# Reading an antibody interface on a Corynebacterium oxidoreductase

What is the target? It is an oxidoreductase from Corynebacterium, and the sequence shown may be only one domain of it. The binder is an antibody Fv, a paired VH and VL. All of this is in silico: structures and outcomes alike are a model's predictions, not measurements.

Target sequence: MREADLRYLQEWVSTHAVVEAFVEPETIVNEMSVVLVDITGEFTRRRIGGPKGIDVISSTLGVPVYDVEETGYPQRMREKIERDRILRKREEQRERREKLQRERGESQ

Starting antibody, VH then VL: VH: EVQLQQSGAELVRPGASVKLSCTASGFTITDYYMHWVKQRPEQGLEWIGRIRPGDGDIRYAPKFQDKATITADTSSNTAYLQLSSLTSEDTAVYYCTRLDLDDSDAAAYWGQGTTLTVSS VL: DIQMTQTTSSLSASLGDRVTISCRASQDILIYLNWYQQKPDGTVKLLIYYASNLQSGVPSRFSGSGSGTDYSLTISNLEQEDIATYFCQQIKSNTLTFGGGTKVEIK

The two are predicted to dock like this:
Amino acid sequence: MREADLRYLQEWVSTHAVVEAFVEPETIVNEMSVVLVDITGEFTRRRIGGPKGIDVISSTLGVPVYDVEETGYPQRMREKIERDRILRKREEQRERREKLQRERGESQ
Amino acid sequence: EVQLQQSGAELVRPGASVKLSCTASGFTITDYYMHWVKQRPEQGLEWIGRIRPGDGDIRYAPKFQDKATITADTSSNTAYLQLSSLTSEDTAVYYCTRLDLDDSDAAAYWGQGTTLTVSS
Amino acid sequence: DIQMTQTTSSLSASLGDRVTISCRASQDILIYLNWYQQKPDGTVKLLIYYASNLQSGVPSRFSGSGSGTDYSLTISNLEQEDIATYFCQQIKSNTLTFGGGTKVEIK
């Protein structure tokens, strides 16, 4: 496990509320990784190298650690993803309107 | 800024070999899985294999085990795909890609593709 | 190997339409599915990773959904620049496999 990734995860835990960790298996494209999810469903992901990285995460972060293949991801994570998509859509519509107003020479 | 720059188009005869290259900038390939993907119009996208240059972890799709050789040169930050005993079935566009999806480098990067034509 | 099936190889739609592209896996892939866009000039771009996560810089009119074996990509308001072929890709197994692609054209 890379030292910079561990430092990042420790910092993330210290700045977010009610963090849980979800270990993802190695895939053909990624090393084994962990997803941290806070109370709001905000999340972050870092690679942990392999099974030894699970031991480091478990002993270092002080948060509950789950296997994503057993538990799945928490529902609050899915809800956060959907909420962010909706807000992003509203922002894109606002930007389009503002672009049209500038093209017509109107000041705001 | 991450870029994968692939070598130019190749026109070769059946039975020959060819070596395609993919040079990375904006990151060091040593720490990443570098993949090769084949595309033919009728066959879609096919994964050939991957290499992690730092420890030489190489994996091939079974279909390409006897066709492809993937190598890398960390000093030039370049991955290579060698194709042997070329036939018309090898006529395709070949992509190199980095398919690492973590937050620290949260994008999949694709080279521009190299067109290989095997003509009898 | 896990086979990925996109039963619709080509579709035509009007600008502004809602377009849904389906992808089915031969076995459970636990959301380990990505969506790619390939433009007519050959350039390939990641749109959606892990079934539903929108890649940075991708317009919000794109969304992904699904779990288990059934997945979909939706374009909520089709634009001219969305003319492309869309591929699903599974990353669960020890080999990568792609769907056959769905080409989107404007009527």

Where does the antibody sit? It covers a loop running from P25 to E31, a strand from F43 to R47, and helix faces that include V68, E69, R85, R88 and E92. The site mixes a small oily patch, I28 and V29, with many arginines and a few acids. Binder residues carry the prefix H: or L:, target residues carry none, and numbering is sequential along each chain. Each round changes the working design, the best one so far.

## Around I28, N30 and Y73

Should H:L101D, made together with L:Y49L, be considered a gain-of-binding variant? No, it is predicted to lose binding, and the working design stays as it is. H:L101, in CDR-H3, gives a backbone H-bond to N30, while L:Y49, a framework residue, only grazes R45. With the changes in place the model no longer settles on a trustworthy pose. Putting an acid where an oily side chain sat may disturb the loop, but the two changes cannot be separated.

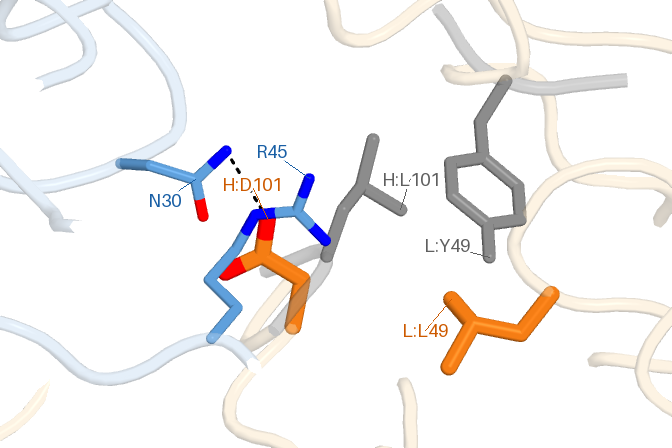
H:L101D and L:Y49L near target N30 and R45, with the old side chains gray, the new ones orange and the target's residues blue. These views use one predicted model apiece and draw its polar contacts as dashes; the description keeps to bonds found in a majority of the models.

How would you characterise the impact of H:R50E on the bound state? The bound state is predicted to be strongly destabilised, so the change is dropped. In CDR-H2, the H:R50 side chain H-bonds to the backbone of I28 and lies against that residue. Glutamate is shorter and reverses the charge, with the acid E26 nearby. That probably costs the old contacts and adds repulsion, though the variant's own pose is too uncertain to read.

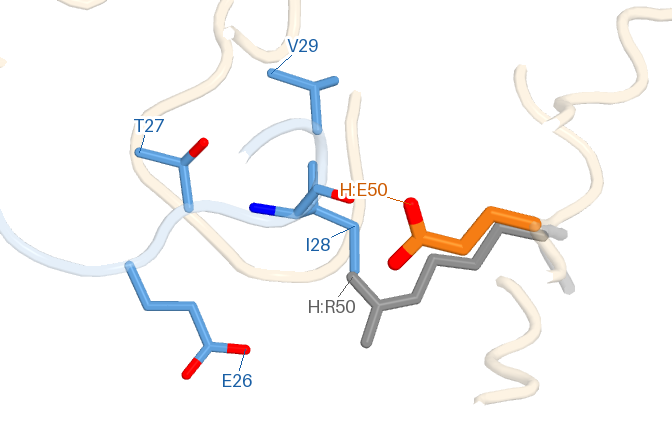
H:R50E, with the variant laid onto the earlier design's pose, near target E26, T27, I28 and V29.

Does the binder bind the target better with L:I31Y? No, worse, by the model's estimate, and L:I31 is kept. This CDR-L1 isoleucine rests against the ring of Y73. Tyrosine could in principle stack there, but it is much bulkier and brings a polar hydroxyl. A likely reading is that the space suits a compact oily side chain, although no reliable pose shows where the new ring goes.

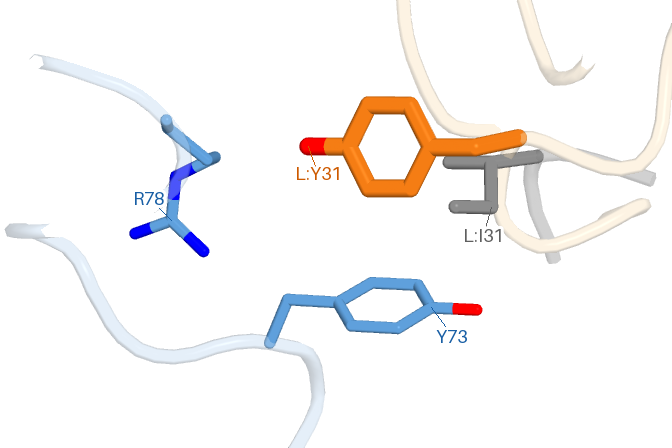
L:I31Y near target Y73 and R78.

## Along the arginine strand and E31

Should H:S104R, combined with L:T95L and L:L96M, be considered a gain-of-binding variant? No, predicted binding is neutral, and the three changes are not carried forward. H:S104, in CDR-H3, sits against R46, and the arginine that replaces it places like charge beside that residue. In CDR-L3, position 95 touches I28 only lightly before and after, and L:M96 covers I28 much as L:L96 does. Methionine is oily too, which plausibly explains why that contact survives.

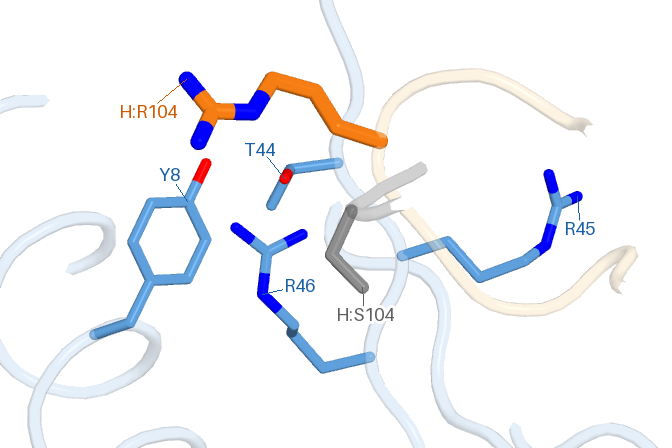
H:S104R, with the old binder laid onto the new pose, near target Y8, T44, R45 and R46.

How would you characterise the impact of H:R52Y with L:N94D on the bound state? It is predicted to be strongly destabilised, and the working design is unchanged. H:R52, in CDR-H2, forms a salt bridge with E31; tyrosine has no charge to offer in return. L:N94, in CDR-L3, has only a faint contact with I28. The lost salt bridge is the more obvious suspect, but the changes came as a pair and the model gives no dependable pose for them.

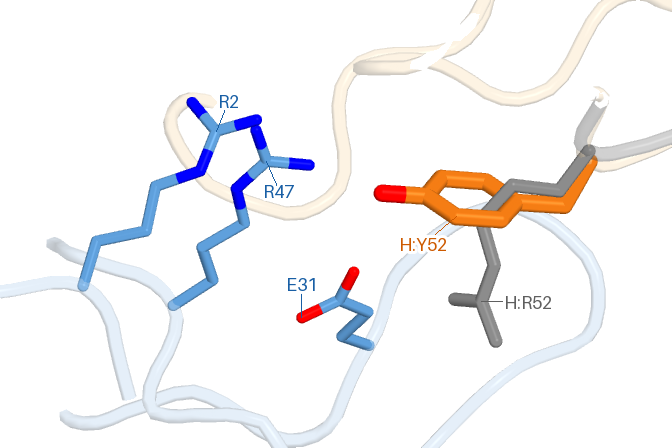
H:R52Y, with the variant laid onto the earlier design's pose, near target R2, E31 and R47.

Does the binder bind the target better with L:Y49E? No, about the same, according to the prediction, so the tyrosine stays. L:Y49 merely grazes R45, whereas the glutamate is modelled in a salt bridge with it. Opposite charges meet, yet no gain is predicted. The contacts do not explain why; they do show that a new salt bridge is no guarantee of improvement.

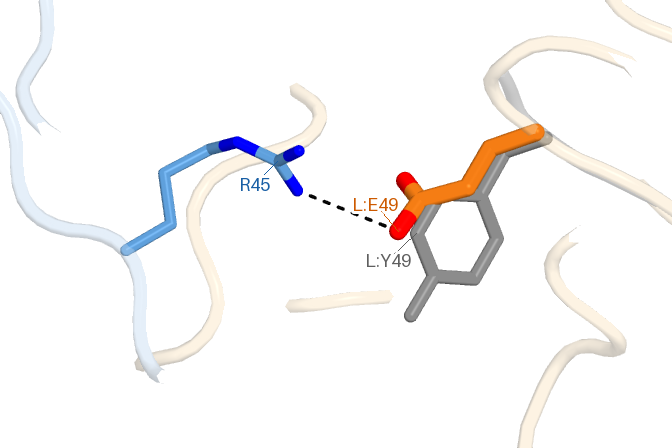
L:Y49E near target R45.

## The helix arginines and the P25 to V29 loop

Should L:L54D, made with L:N94F, be considered a gain-of-binding variant? Yes, it is predicted to gain binding, and both changes enter the working design. L:L54, in CDR-L2, lies against R88. The aspartate keeps that contact and adds a salt bridge, a natural match for a positively charged residue. L:F94 touches I28 as lightly as the asparagine did. The charge pairing is the clearer explanation, but this round alone cannot assign the credit.

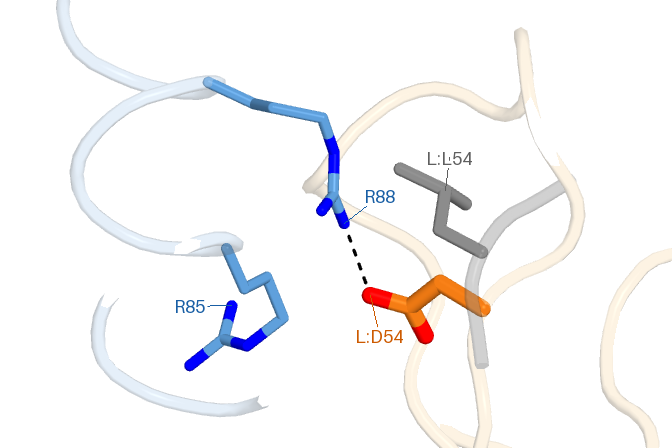
L:L54D near target R85 and R88.

How would you characterise the impact of L:Y32R on the bound state? The bound state is predicted to be destabilised, and L:Y32 is retained. This CDR-L1 tyrosine lies against P25. The arginine still reaches P25 and also pairs with E69, so on contacts alone it looks like an improvement. The likely inference is that a flat aromatic ring suits the proline better than a long charged chain, and that the salt bridge does not make up the difference.

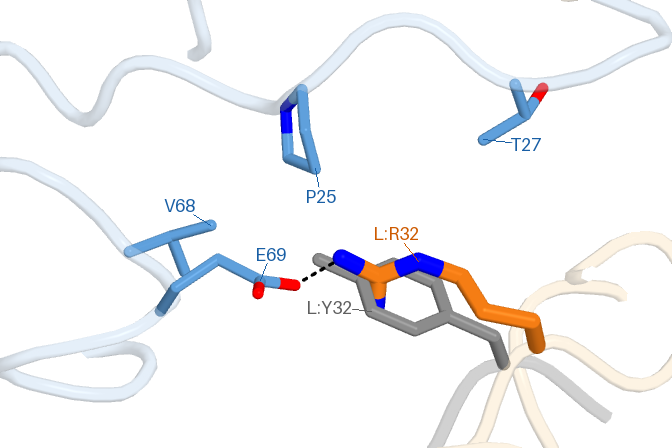
L:Y32R near target P25, T27, V68 and E69.

Does the binder bind the target better with H:L101F and L:K92D? No, worse, the model suggests, and neither change is kept. H:F101 rests on V29 and gives backbone H-bonds to N30 and R45. L:K92, in CDR-L3, grazes E69, while its aspartate replacement grazes T27. The whole pose shifts: H:R50 gains a salt bridge with E26, and H:H35 and H:R59 settle on I28, but L:I31 leaves Y73, L:Y32 leaves P25 and L:D54 leaves R88. Those light-chain losses may outweigh the gains; which change causes them is unresolved.

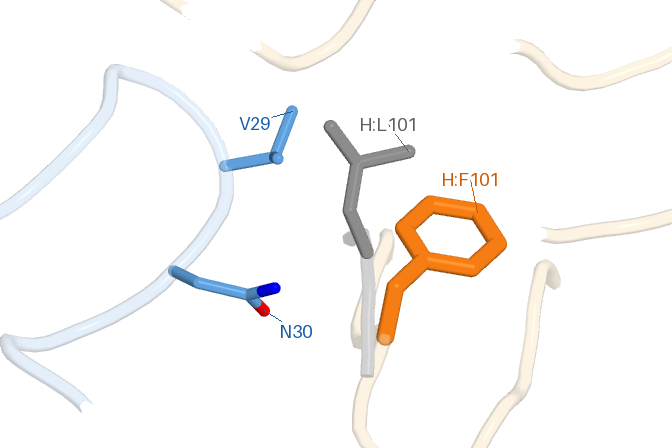
H:L101F near target V29 and N30.

Should L:I91D be considered a gain-of-binding variant? No, it is predicted to lose binding by a wide margin, and the isoleucine stays. L:I91, in CDR-L3, sits against T27 and V29. Aspartate is smaller and charged, and it has nothing oily to offer V29. Burying a charge against such a surface is usually costly, which fits the result, and the model finds no convincing pose for the variant.

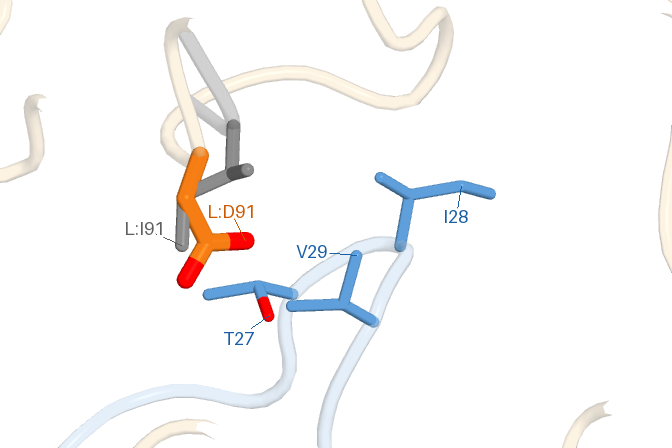
L:I91D, with the variant laid onto the earlier design's pose, near target T27, I28 and V29.

## Between E24, E31 and the strand

How would you characterise the impact of L:Y50S on the bound state? It is predicted to be severely destabilised, and the change is rejected. L:Y50, in CDR-L2, makes light contact with E24, T27, R45 and Y73 at once. Serine is far smaller and has no ring, so it probably leaves a gap among those four residues. Contacts that are individually weak can matter together, though the variant's pose is too unsure to confirm this.

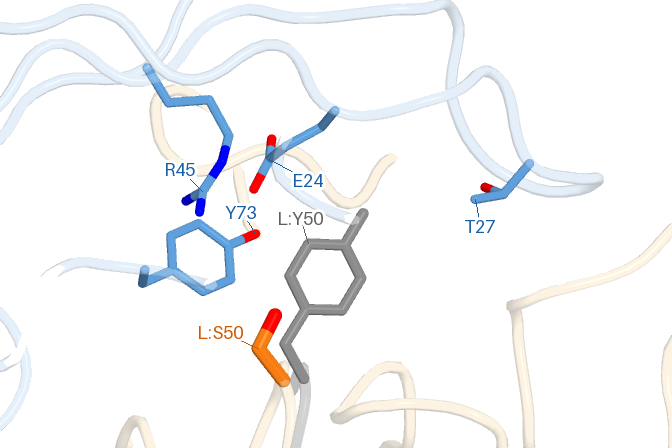
L:Y50S, with the variant laid onto the earlier design's pose, near target E24, T27, R45 and Y73.

Does the binder bind the target better with H:R52Y and L:I91V? No, much worse, in the prediction, and the working design remains. H:R52 again gives up its salt bridge with E31 for an uncharged ring. Valine at L:91 is only slightly smaller than isoleucine and still oily. H:R52Y has now appeared with two different partners and a large predicted loss each time, so the missing charge is a reasonable suspect, not a proven one.

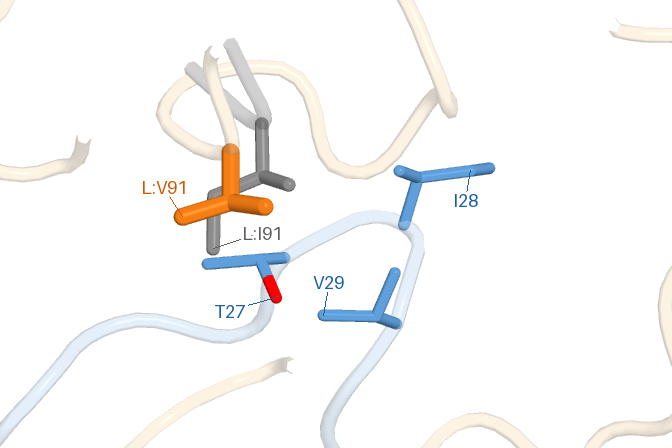
L:I91V, with the variant laid onto the earlier design's pose, near target T27, I28 and V29.

Should H:D103E be considered a gain-of-binding variant? No, a large loss of binding is predicted, and H:D103 is kept. In the working design this CDR-H3 aspartate lies lightly against R45 and R46. Glutamate carries the same charge on a longer side chain, so charge alone cannot account for the result. The extra length probably fits badly here, though no firm pose shows how.

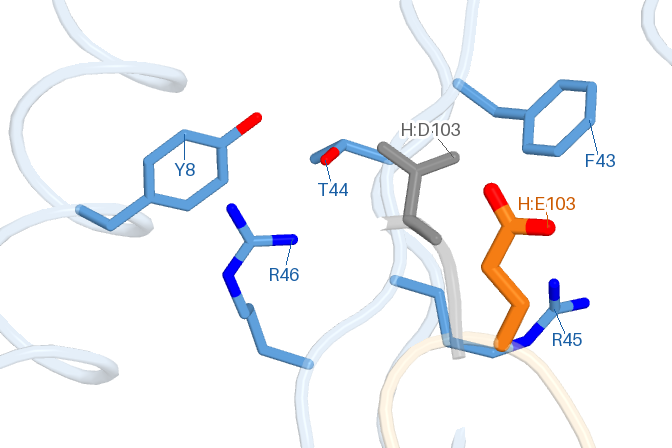
H:D103E, with the variant laid onto the earlier design's pose, near target Y8, F43, T44, R45 and R46.

How would you characterise the impact of H:L99I on the bound state? The bound state is predicted to be destabilised, and the leucine stays. H:L99, in CDR-H3, lies against V29; the isoleucine holds no steady contact with the target. The pose also moves, losing the H:L101 backbone H-bond to N30 and the contacts of L:D54 with R88 and L:S60 with K89. Both side chains are oily and equal in size, so the different branching is the likely issue.

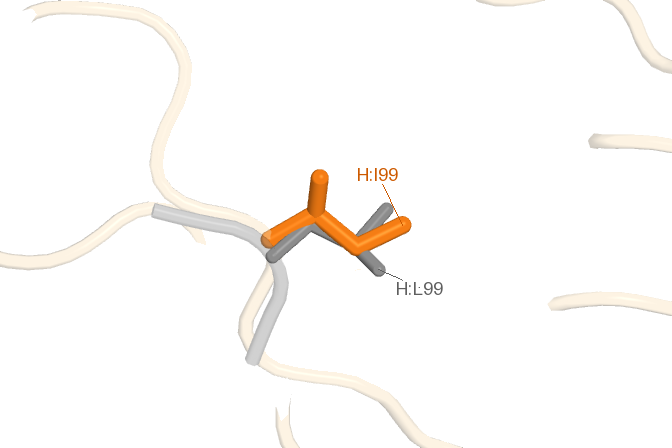
H:L99I, with the old binder laid onto the new pose and no target residue close enough to be drawn.

## From I28 and N30 across to F43

Does the binder bind the target better with L:F94N? Yes, better, the model predicts, and the change is carried forward. It restores the starting asparagine, which touches I28 as faintly as the phenylalanine did. Elsewhere, H:D102 gains a backbone H-bond to N30 and a side-chain H-bond to the backbone of E31, despite like charge nearby. Position 94 itself does not explain the gain. The working design now differs from the start only by L:L54D, so the earlier improvement did not need L:N94F.

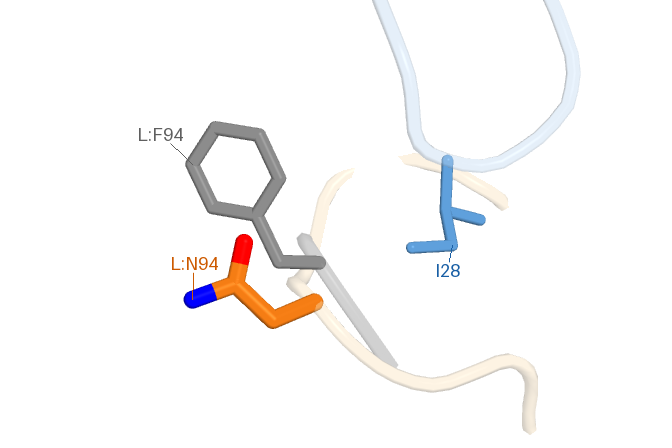
L:F94N near target I28.

Should H:L99G, with H:D102P and L:S52R, be considered a gain-of-binding variant? No, it is predicted to lose binding heavily, and all three changes are discarded. Glycine removes the side chain that rests on V29. H:D102 had a salt bridge and a backbone-to-backbone H-bond with R47, besides its contacts with N30 and E31; proline has neither the charge nor a backbone N-H. L:S52R brings positive charge near R85. Any of these could hurt, and without a credible pose the blame cannot be divided.

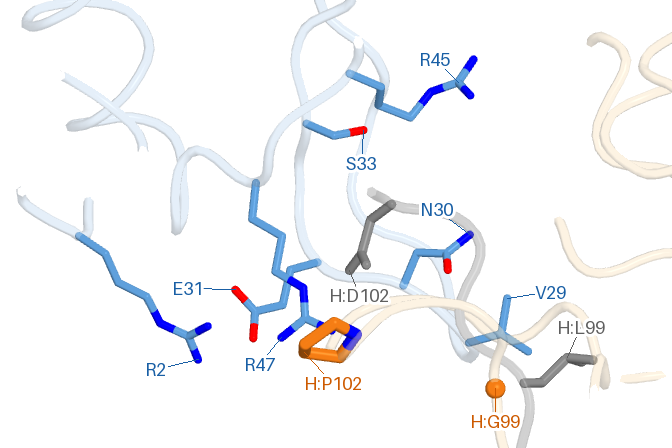
H:D102P and H:L99G, with the variant laid onto the earlier design's pose, near target R2, V29, N30, E31, S33, R45 and R47.

How would you characterise the impact of H:S104A, L:Y32F and L:N53V on the bound state? It is predicted to be stabilised, and all three changes join the working design. H:S104 loses its H-bonds with T44, R45 and R46, leaving the alanine just grazing R46. L:F32 keeps its ring on P25 and reaches T27, while L:V53, in CDR-L2, settles on F43. H:D103 now sits against T44 and R45 and shares a backbone-to-backbone H-bond with R45, though H:D102 loses its bonds to N30 and E31. The added oily contact may help, but no single change earns the credit.

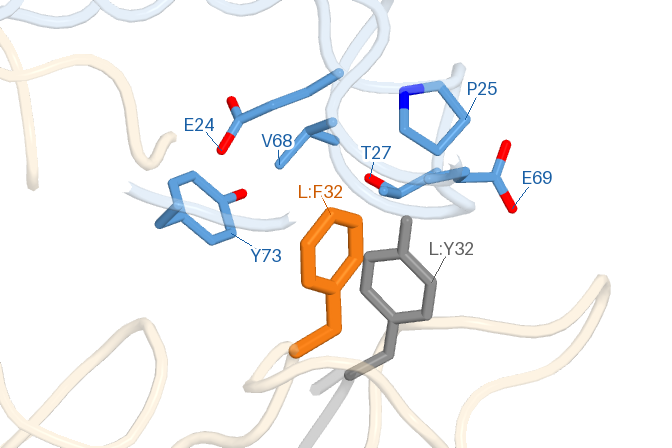
L:Y32F near target E24, P25, T27, V68, E69 and Y73.

Does the binder bind the target better with H:D103P and L:I31L? No, far worse, by prediction, and both are turned down. H:D103 had held R45 through side-chain and backbone H-bonds and also touched T44. Proline keeps only a contact with R45, having no charge and no backbone N-H. L:L31 loses steady contact with Y73, while H:D102 gains contact with R47. The lost H-bonds are a plausible cause, but the pair is not separated.

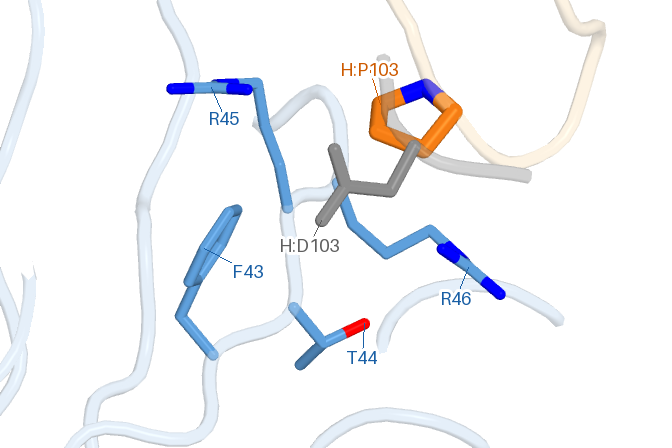
H:D103P near target F43, T44, R45 and R46.

## What this target wants from a binder

Which design comes out best? It is the starting antibody with L:L54D, H:S104A, L:Y32F and L:N53V, predicted to be far better than the start.

Final antibody, VH then VL: VH: EVQLQQSGAELVRPGASVKLSCTASGFTITDYYMHWVKQRPEQGLEWIGRIRPGDGDIRYAPKFQDKATITADTSSNTAYLQLSSLTSEDTAVYYCTRLDLDDADAAAYWGQGTTLTVSS VL: DIQMTQTTSSLSASLGDRVTISCRASQDILIFLNWYQQKPDGTVKLLIYYASVDQSGVPSRFSGSGSGTDYSLTISNLEQEDIATYFCQQIKSNTLTFGGGTKVEIK

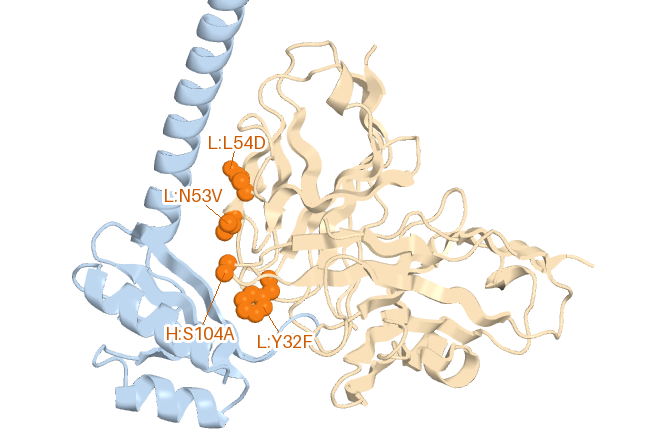
The whole final complex, with the target pale blue, the binder pale orange and the side chains that differ from the start as orange spheres.

What do the predictions favor? Against I28 and V29, they favor oily side chains of the right shape: leucine at H:99 and isoleucine at L:91, where an acid is badly tolerated. Beside them, H:R50 should keep its long, positive side chain. H:R52 probably should too, facing E31, although it was only ever changed alongside other residues.

What do the arginines ask for? Well-placed acids. L:D54 meets R88, and in the final model R85 as well, while H:D100 and H:D102 pair with R47. Placement matters as much as charge: glutamate fails at H:103, where aspartate works, and a salt bridge from L:49 to R45 brings no predicted gain.

What suits the light-chain edge? An aromatic ring at L:32 over P25, tyrosine at L:50, and isoleucine at L:31 against Y73. Valine at L:53 and alanine at H:104 belong to a successful trio, so their separate worth is unknown.

What should be avoided? Acids against the oily patch, small replacements for L:Y50, and bulk at L:31. Proline in CDR-H3 is also suspect, since both rounds containing it are predicted to fail badly, though never with proline as the only change.